The binder covers a patch of a bacterial peptidoglycan-binding domain-containing protein where the end of a helix runs into a loop, flanked by a second helix and the chain's C-terminus. The binder is an antibody Fv with a heavy chain (HC) and a light chain (LC). All structures and outcomes here are model predictions, untested by experiment.

Target: AQAPHPKAEPVSLNGAAKPASRDLIAKIQQGLINIAYADVKVDGVAGQQTRNAIRAFEKHYRLPETGEPSEAVLKKLKSIGAL

Starting design: VH: DVQLQESGPSLVKPSQTLSLTCSVTGDSITDDTVSWIRKFPGNRLEYMGYVNFGGSTGYNPSLKSRISITRDTSKNQYYLDLNSVTTEDTATYYCANLQTLYWGQGTLVTVSA VL: DIVLTQSPATLSVTPGNSVSLSCRASQSILNALHWYQQKSHESPRLLIKAASTLMSGIPSRFSGSGSGTDFTLSINSVETEDFGMYFCQQTITLLRTFGGGTKLEIK

This is the structural model for those sequences.
């Protein structure tokens, strides 16, 4: 079996990364719906469907595939006209 | 700029399949998300469905058994098939990009014996 | 389904006067409400995105307001080119829905 190559940056495990605000999550959810990426509620809660949709979005636009709602995801959604 | 243009027959007989093509051109067509919308006589708009850049589709439940939306990304073309049409399907059909502000010109399809 | 109810169905106005068009949603759609203009023999044109964002190229006499369930499109000093149909659309769900439209016509 092949060993993993250099470890990825941990996502929120050791960090003091602030939880995304409800408003930020809701805006991201709306943007993803506007481009038909996700069938999620715009409720400001980053459940697994929201995280999966974010990861797919990040992959498509060649962003780091974190799956986490972030200002970077929001900025990208705005730049492509989803918001 | 992204431009969308609908094409296909203007007259279809009842019980046949209505097939339309949306051709997309322009500098920013890497976001392959297309909706189909129709406008009935009397100015009612109905959202029919979409295909997103990953190829996933969603359909209006009122059309689910009759509608198919597909694409050929190598040609930047998106297709609408609506089976078993009746005169109630007479409408102007539009394709539109989900993210942007651009609708196509629309194409009138009359369903008549 | 989310139902959008537009009122009035027809609005007659003398050019130069101001008008307001209403769109009411059957449940909260936050600010996911968009306004389109459609003139005779033309495609719909997006005027206002997300309740209040005026789209590039749309005259500043157009504005949008509201959130939740009650939304308004305002046209300050209507011009002859403004006559036509106006539709609202919600996008909070993947099944987008449209209002029934308001016809703006010359008085």
């Amino acid at each position: 079996a092949q060993a993993p190559h250099p470890k990825a940056e941990p996502v929120s495990l050791n960090g003091a990364a602030k939880p995304a605000s409800r408003d930020l999550i809701a805006k991201i959810q709306q943007g993803l719906i506007n481009i038909a990426y996700a069938d999620v509620k715009v409720d400001g809660v980053a459940g697994q469907q929201t995280r999966n949709a974010i990861r797919a979005f990040e992959k498509h636009y060649r962003l780091p595939e974190t799956g986490e709602p972030s200002e970077a995801v929001l900025k990208k959604l705005k730049s492509i006209g989803a918001l | 700029d992204v431009q969308l243009q609908e094409s296909g027959p203007s007259l279809v007989k009842p019980s046949q399949t209505l097939s339309l093509t949306c051709s997309v051109t322009g500098d920013s067509i890497t976001d392959d998300t297309v909706s189909w919308i129709r406008k009935f006589p009397g100015n009612r708009l109905e959202y029919m469905g979409y295909v997103n850049f990953g190829g996933s589709t969603g359909y209006n439940p009122s059309l689910k058994s009759r509608i198919s939306i597909t694409r050929d990304t190598s040609k930047n073309q998106y297709y609408l098939d609506l089976n078993s049409v009746t005169t109630e399907d007479t409408a102007t059909y539009y394709c539109a990009n989900l993210q942007t502000l651009y609708w196509g010109q629309g194409t009138l399809v009359t369903v008549s014996a | 389904d989310i139902v959008l109810t537009q009122s009035p169905a027809t609005l007659s106005v003398t050019p130069g006067n101001s008008v307001s068009l209403s769109c009411r949603a059957s449940q909260s759609i936050l600010n996911a409400l968009h306004w389109y203009q459609q003139k005779s023999h033309e495609s719909p044109r997006l005027l206002i995105k997300a309740a209040s964002t005026l789209m590039s190229g749309i005259p500043s006499r157009f504005s949008g307001s509201g959130s939740g369930t009650d939304f308004t499109l305002s046209i300050n000093s209507v011009e002859t080119e403004d006559f036509g149909m106006y539709f609202c659309q919600q996008t909070i769900t993947l099944l987008r829905t449209f209002g029934g439209g308001t016809k703006l016509e010359i008085k």

Numbering is sequential along each chain, rather than by an antibody scheme. Binder residues are marked HC or LC; unmarked residues are the target's.

At the outset, the heavy chain meets I35, A36, Y37 and H60. The light chain hydrogen-bonds to Q30, I33, N34 and G81, and rests against I33, A36, D39 and V42. This design is the current lead until a candidate improves on it.

## Candidate 1: HC position 54

HC G54L is predicted to bind far better. The glycine, in CDR-H2, has no steady target contact, whereas leucine lies against Y37 and H60. Covering these rings with a nonpolar side chain probably outweighs the contacts lost elsewhere: HC L98 with I35, LC K49 with G81, and LC T91 with N34. This becomes the current lead.

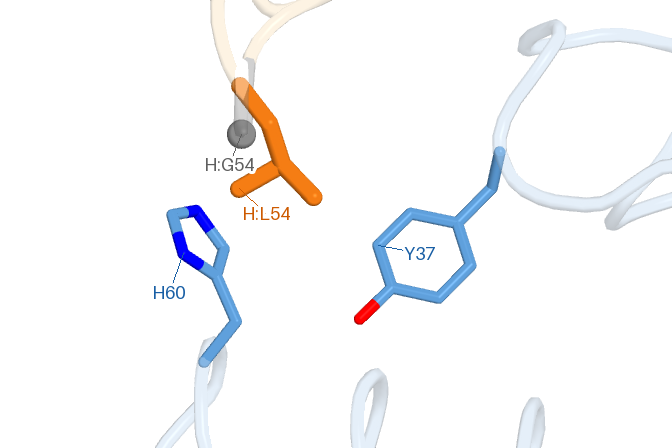
HC G54L beside Y37 and H60, with the old side chain gray, the new one orange and target residues blue. In every panel, a dashed line is a polar contact in that particular model; only those that persist from model to model count as bonds in the text.

## Candidate 2: HC position 99

The calculation disfavors HC Q99W. In CDR-H3, glutamine touches I35 and G81. Tryptophan adds N34, A82 and a hydrogen bond to the G81 backbone, and LC T91 regains its bond to N34. These extra contacts leave the setback unexplained, and glutamine stays.

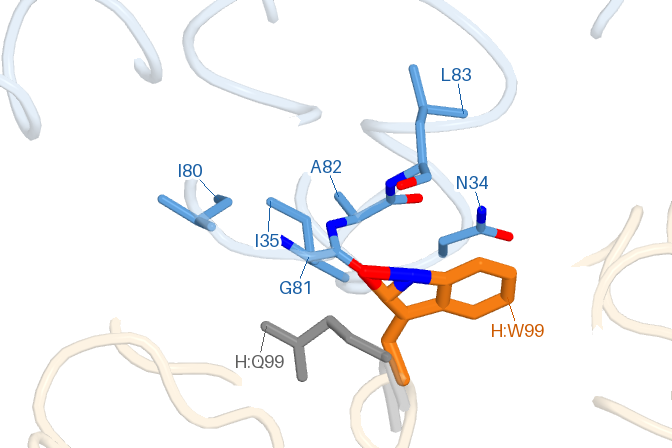
HC Q99W with N34, I35 and I80 through L83.

## Candidate 3: LC position 94

LC L94K is predicted to bind more weakly. This CDR-L3 leucine sits against I33, A36, A38 and D39; lysine keeps all but I33. Despite the nearby aspartate, no salt bridge appears, suggesting that this spot suits a branched hydrocarbon better than a charge.

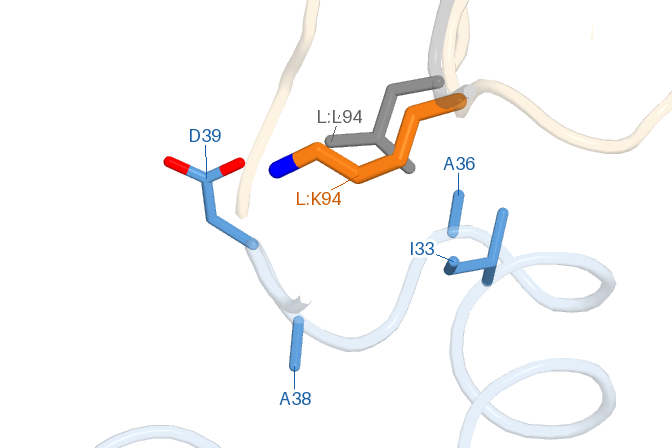
LC L94K with I33, A36, A38 and D39.

## Candidate 4: LC position 32

With LC A32S, the model finds binding less likely. The CDR-L1 alanine only grazes Q30, while serine hydrogen-bonds to it. The bond may not repay the cost of stripping water from both polar partners, so alanine is kept.

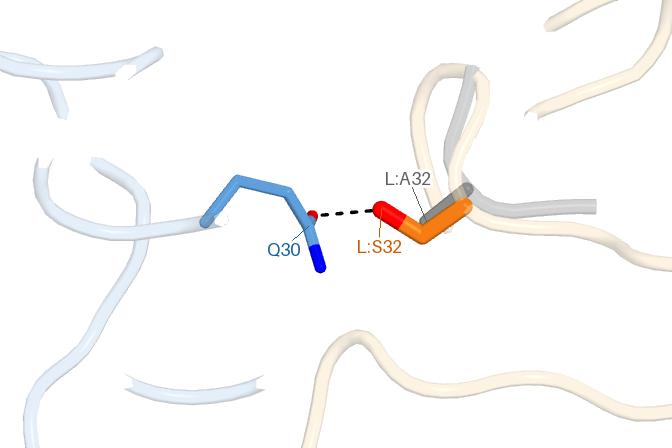
LC A32S next to Q30.

## Candidate 5: LC position 92

LC I92F leaves predicted binding about the same. Either side chain rests on V42 from CDR-L3. Hydrogen bonds return from LC K49 to the G81 backbone and from LC T91 to N34, but LC L30 loses V42. The changes may cancel, and the substitution is not adopted.

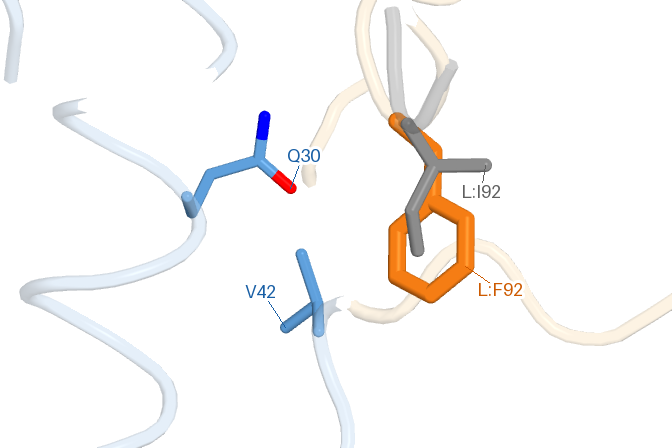
LC I92F with Q30 and V42.

## Candidate 6: HC position 52

HC N52M is predicted to bind far worse. The CDR-H2 asparagine lies against A36 and hydrogen-bonds to its backbone. With methionine, the model cannot place the binder reliably. Losing the amide, and with it a likely anchor, is a plausible cause.

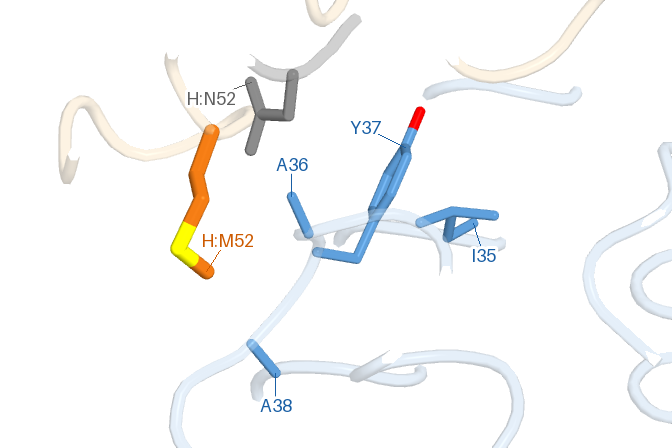
HC N52M near I35, A36, Y37 and A38.

## Candidate 7: HC position 29

The calculation is essentially indifferent to HC I29N. Neither residue at this CDR-H1 position holds a steady contact with the target, which fits the outcome. The current lead stands.

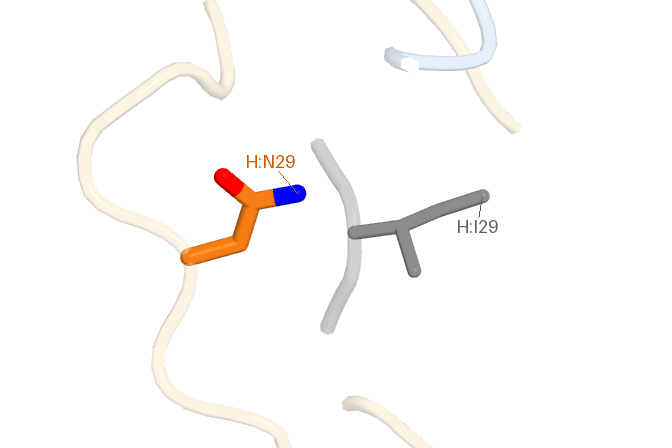
HC I29N, with the old binder laid onto the new pose and no target residue close enough to draw.

## Candidate 8: LC position 31

LC N31T is predicted to bind better. Neither asparagine nor threonine consistently touches the target, so contacts offer no explanation; an effect on the shape of CDR-L1 is possible. The current lead now carries HC G54L and LC N31T.

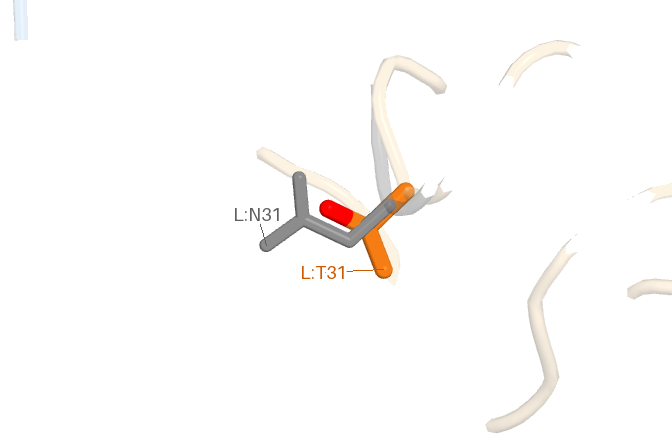
LC N31T, with no target residue near enough to show.

## Candidate 9: HC position 54

HC L54E is strongly disfavored by the calculation. Leucine covers Y37 in the current lead, but glutamate yields no dependable pose. A carboxylate is costly to remove from water and is probably a poor partner for this aromatic surface. Leucine remains.

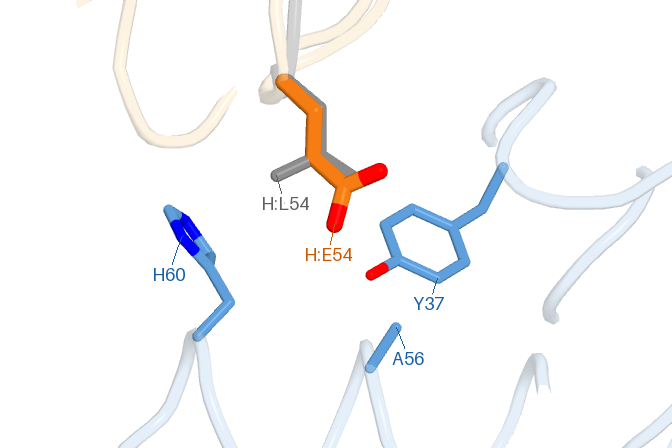
HC L54E laid onto the earlier design's pose, with Y37, A56 and H60.

## Candidate 10: HC position 52

Predicted binding is weaker with HC N52Q. Asparagine's bond to the A36 backbone disappears, and glutamine merely brushes I35, A36 and Y37. The amide survives but sits one methylene farther out, so length seems to matter as well as chemistry.

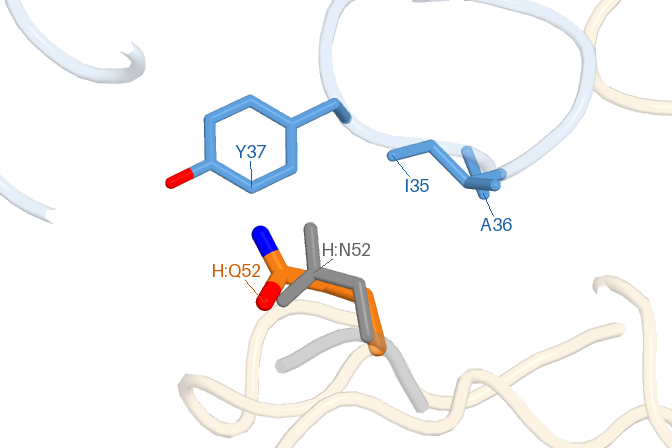
HC N52Q alongside I35, A36 and Y37.

## Candidate 11: LC position 49

LC K49W is about as likely to bind as the current lead, by the model. This framework lysine now hydrogen-bonds to the backbone of L83, and tryptophan packs against that residue instead. The trade appears even, and lysine is retained.

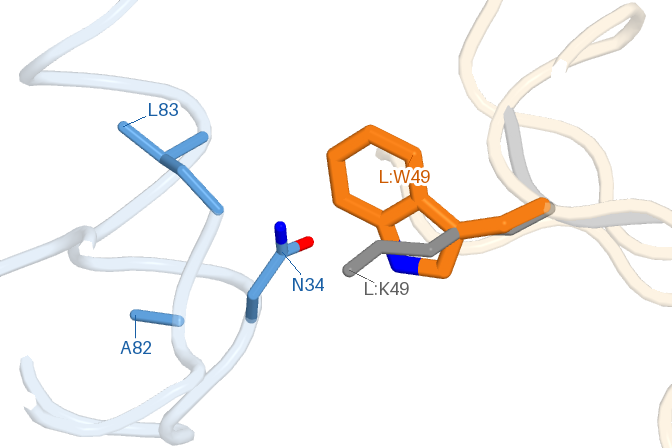
LC K49W with N34, A82 and L83.

## Candidate 12: LC position 30

LC L30I makes little difference to predicted binding. Both isomers reach V42 from CDR-L1, suggesting that this hydrophobic contact tolerates either branching pattern. Leucine stays.

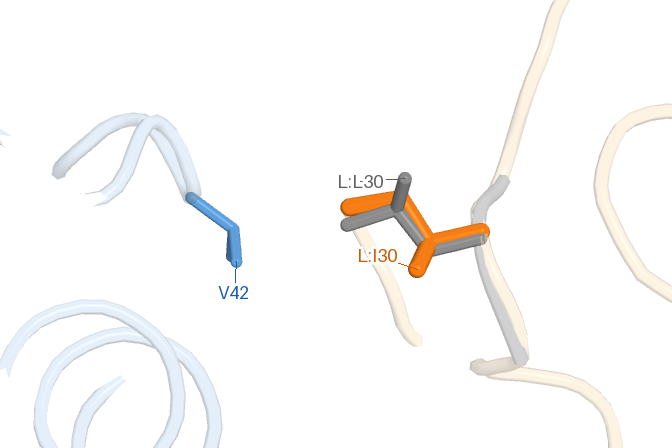
LC L30I beside V42.

## Candidate 13: HC position 33

By the model, HC T33D is less likely to bind. The CDR-H1 threonine presses against I35 and hydrogen-bonds to its backbone, while aspartate hardly reaches it. A charge probably fits poorly beside this hydrophobic residue, and the substitution is dropped.

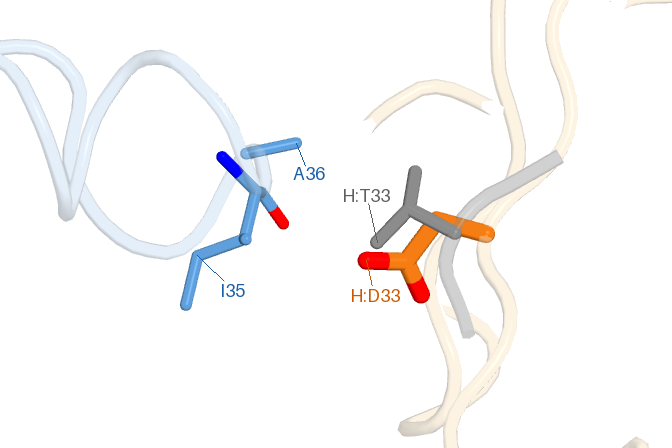
HC T33D with I35 and A36.

## Candidate 14: HC position 50

HC Y50R is predicted to bind much more weakly. Tyrosine and arginine both contact A36 from CDR-H2, so the contacts alone do not account for this. Arginine may bury a charge where the flat ring fits comfortably. Tyrosine is kept.

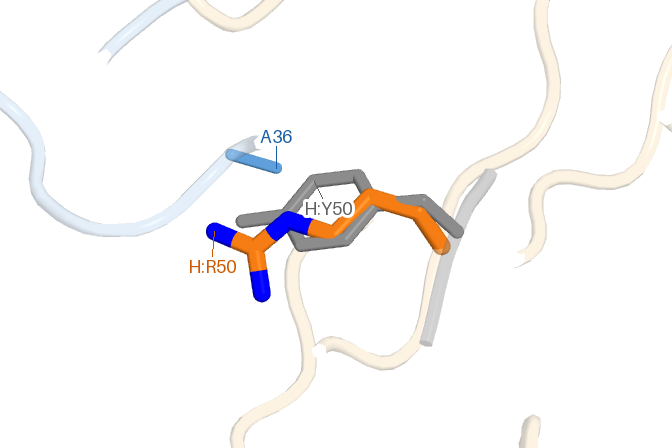
HC Y50R next to A36.

## Candidate 15: HC position 52

HC N52M, now made alongside LC N31T, is again heavily disfavored by the calculation. Methionine's side chain cannot replace asparagine's bond to the A36 backbone, and once more no reliable pose emerges. This supports reading that bond as an anchor.

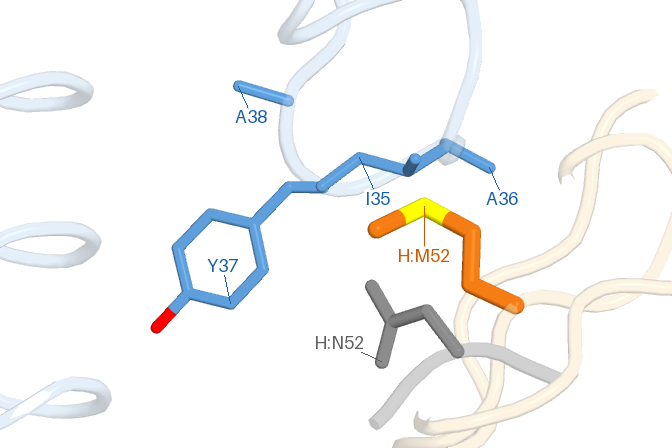
HC N52M with the target segment from I35 to A38.

## Candidate 16: HC position 33

HC T33V is predicted to bind more tightly. Valine has threonine's shape, with a methyl replacing the hydroxyl, and it gives up the backbone hydrogen bond while staying against I35. Taken with the aspartate result, this suggests that nonpolar packing matters more here than the bond. The substitution joins the current lead.

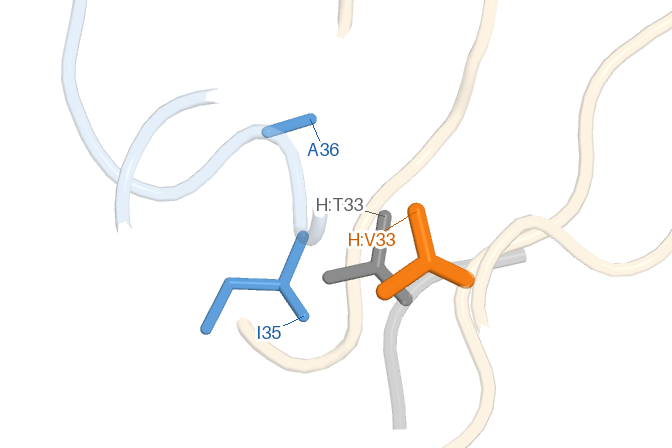
HC T33V beside I35 and A36.

## Candidate 17: LC position 32

LC A32Y is predicted to bind far worse. Tyrosine packs against Q30, which alanine only skims, but LC L30 loses V42. The ring may push the loop out of position. Since serine is also disfavored, a small nonpolar residue seems to suit this site, and alanine stays.

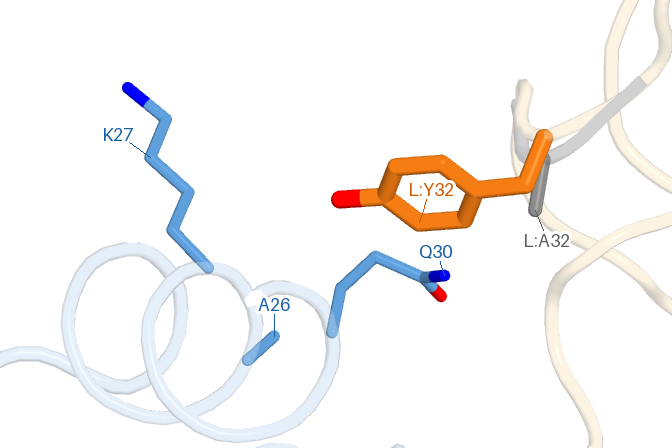
LC A32Y with A26, K27 and Q30.

## The resulting design

The best design is candidate 16, which combines HC G54L, HC T33V and LC N31T. It is predicted to bind far better than the starting design, with moderate confidence in the modelled interface.

Final design: VH: DVQLQESGPSLVKPSQTLSLTCSVTGDSITDDVVSWIRKFPGNRLEYMGYVNFLGSTGYNPSLKSRISITRDTSKNQYYLDLNSVTTEDTATYYCANLQTLYWGQGTLVTVSA VL: DIVLTQSPATLSVTPGNSVSLSCRASQSILTALHWYQQKSHESPRLLIKAASTLMSGIPSRFSGSGSGTDFTLSINSVETEDFGMYFCQQTITLLRTFGGGTKLEIK

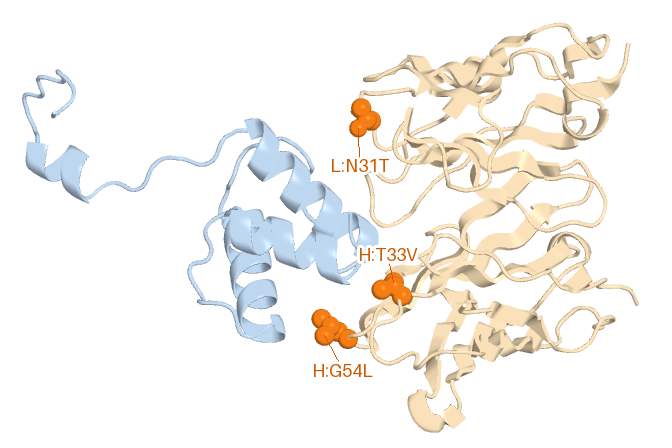
The final complex, with the target pale blue, the binder pale orange and side chains that differ from the start as orange spheres.

## What this target wants

The predictions favor nonpolar cover around I35, A36 and Y37: valine at HC 33, tyrosine at HC 50 and leucine at HC 54. HC F53, never varied, extends that cover to H60 and Y61. In the light chain, they favor leucine at LC 94 against I33 and the adjoining loop, while V42 accepts more than one hydrophobic side chain at LC 30 and LC 92.

Among polar contacts, the clearest preference is for asparagine at HC 52, bonded to the A36 backbone. The model also retains hydrogen bonds from the LC T91 backbone to Q30 and from LC R96 to the I33 and N34 backbones, though neither position was varied. Threonine is favored at LC 31 without a steady contact.

The calculations argue against the charges tried at HC 33, HC 50, HC 54 and LC 94, longer side chains at HC 52, tryptophan at HC 99, and serine or tyrosine at LC 32. On this surface, an extra contact or hydrogen bond does not by itself improve predicted binding.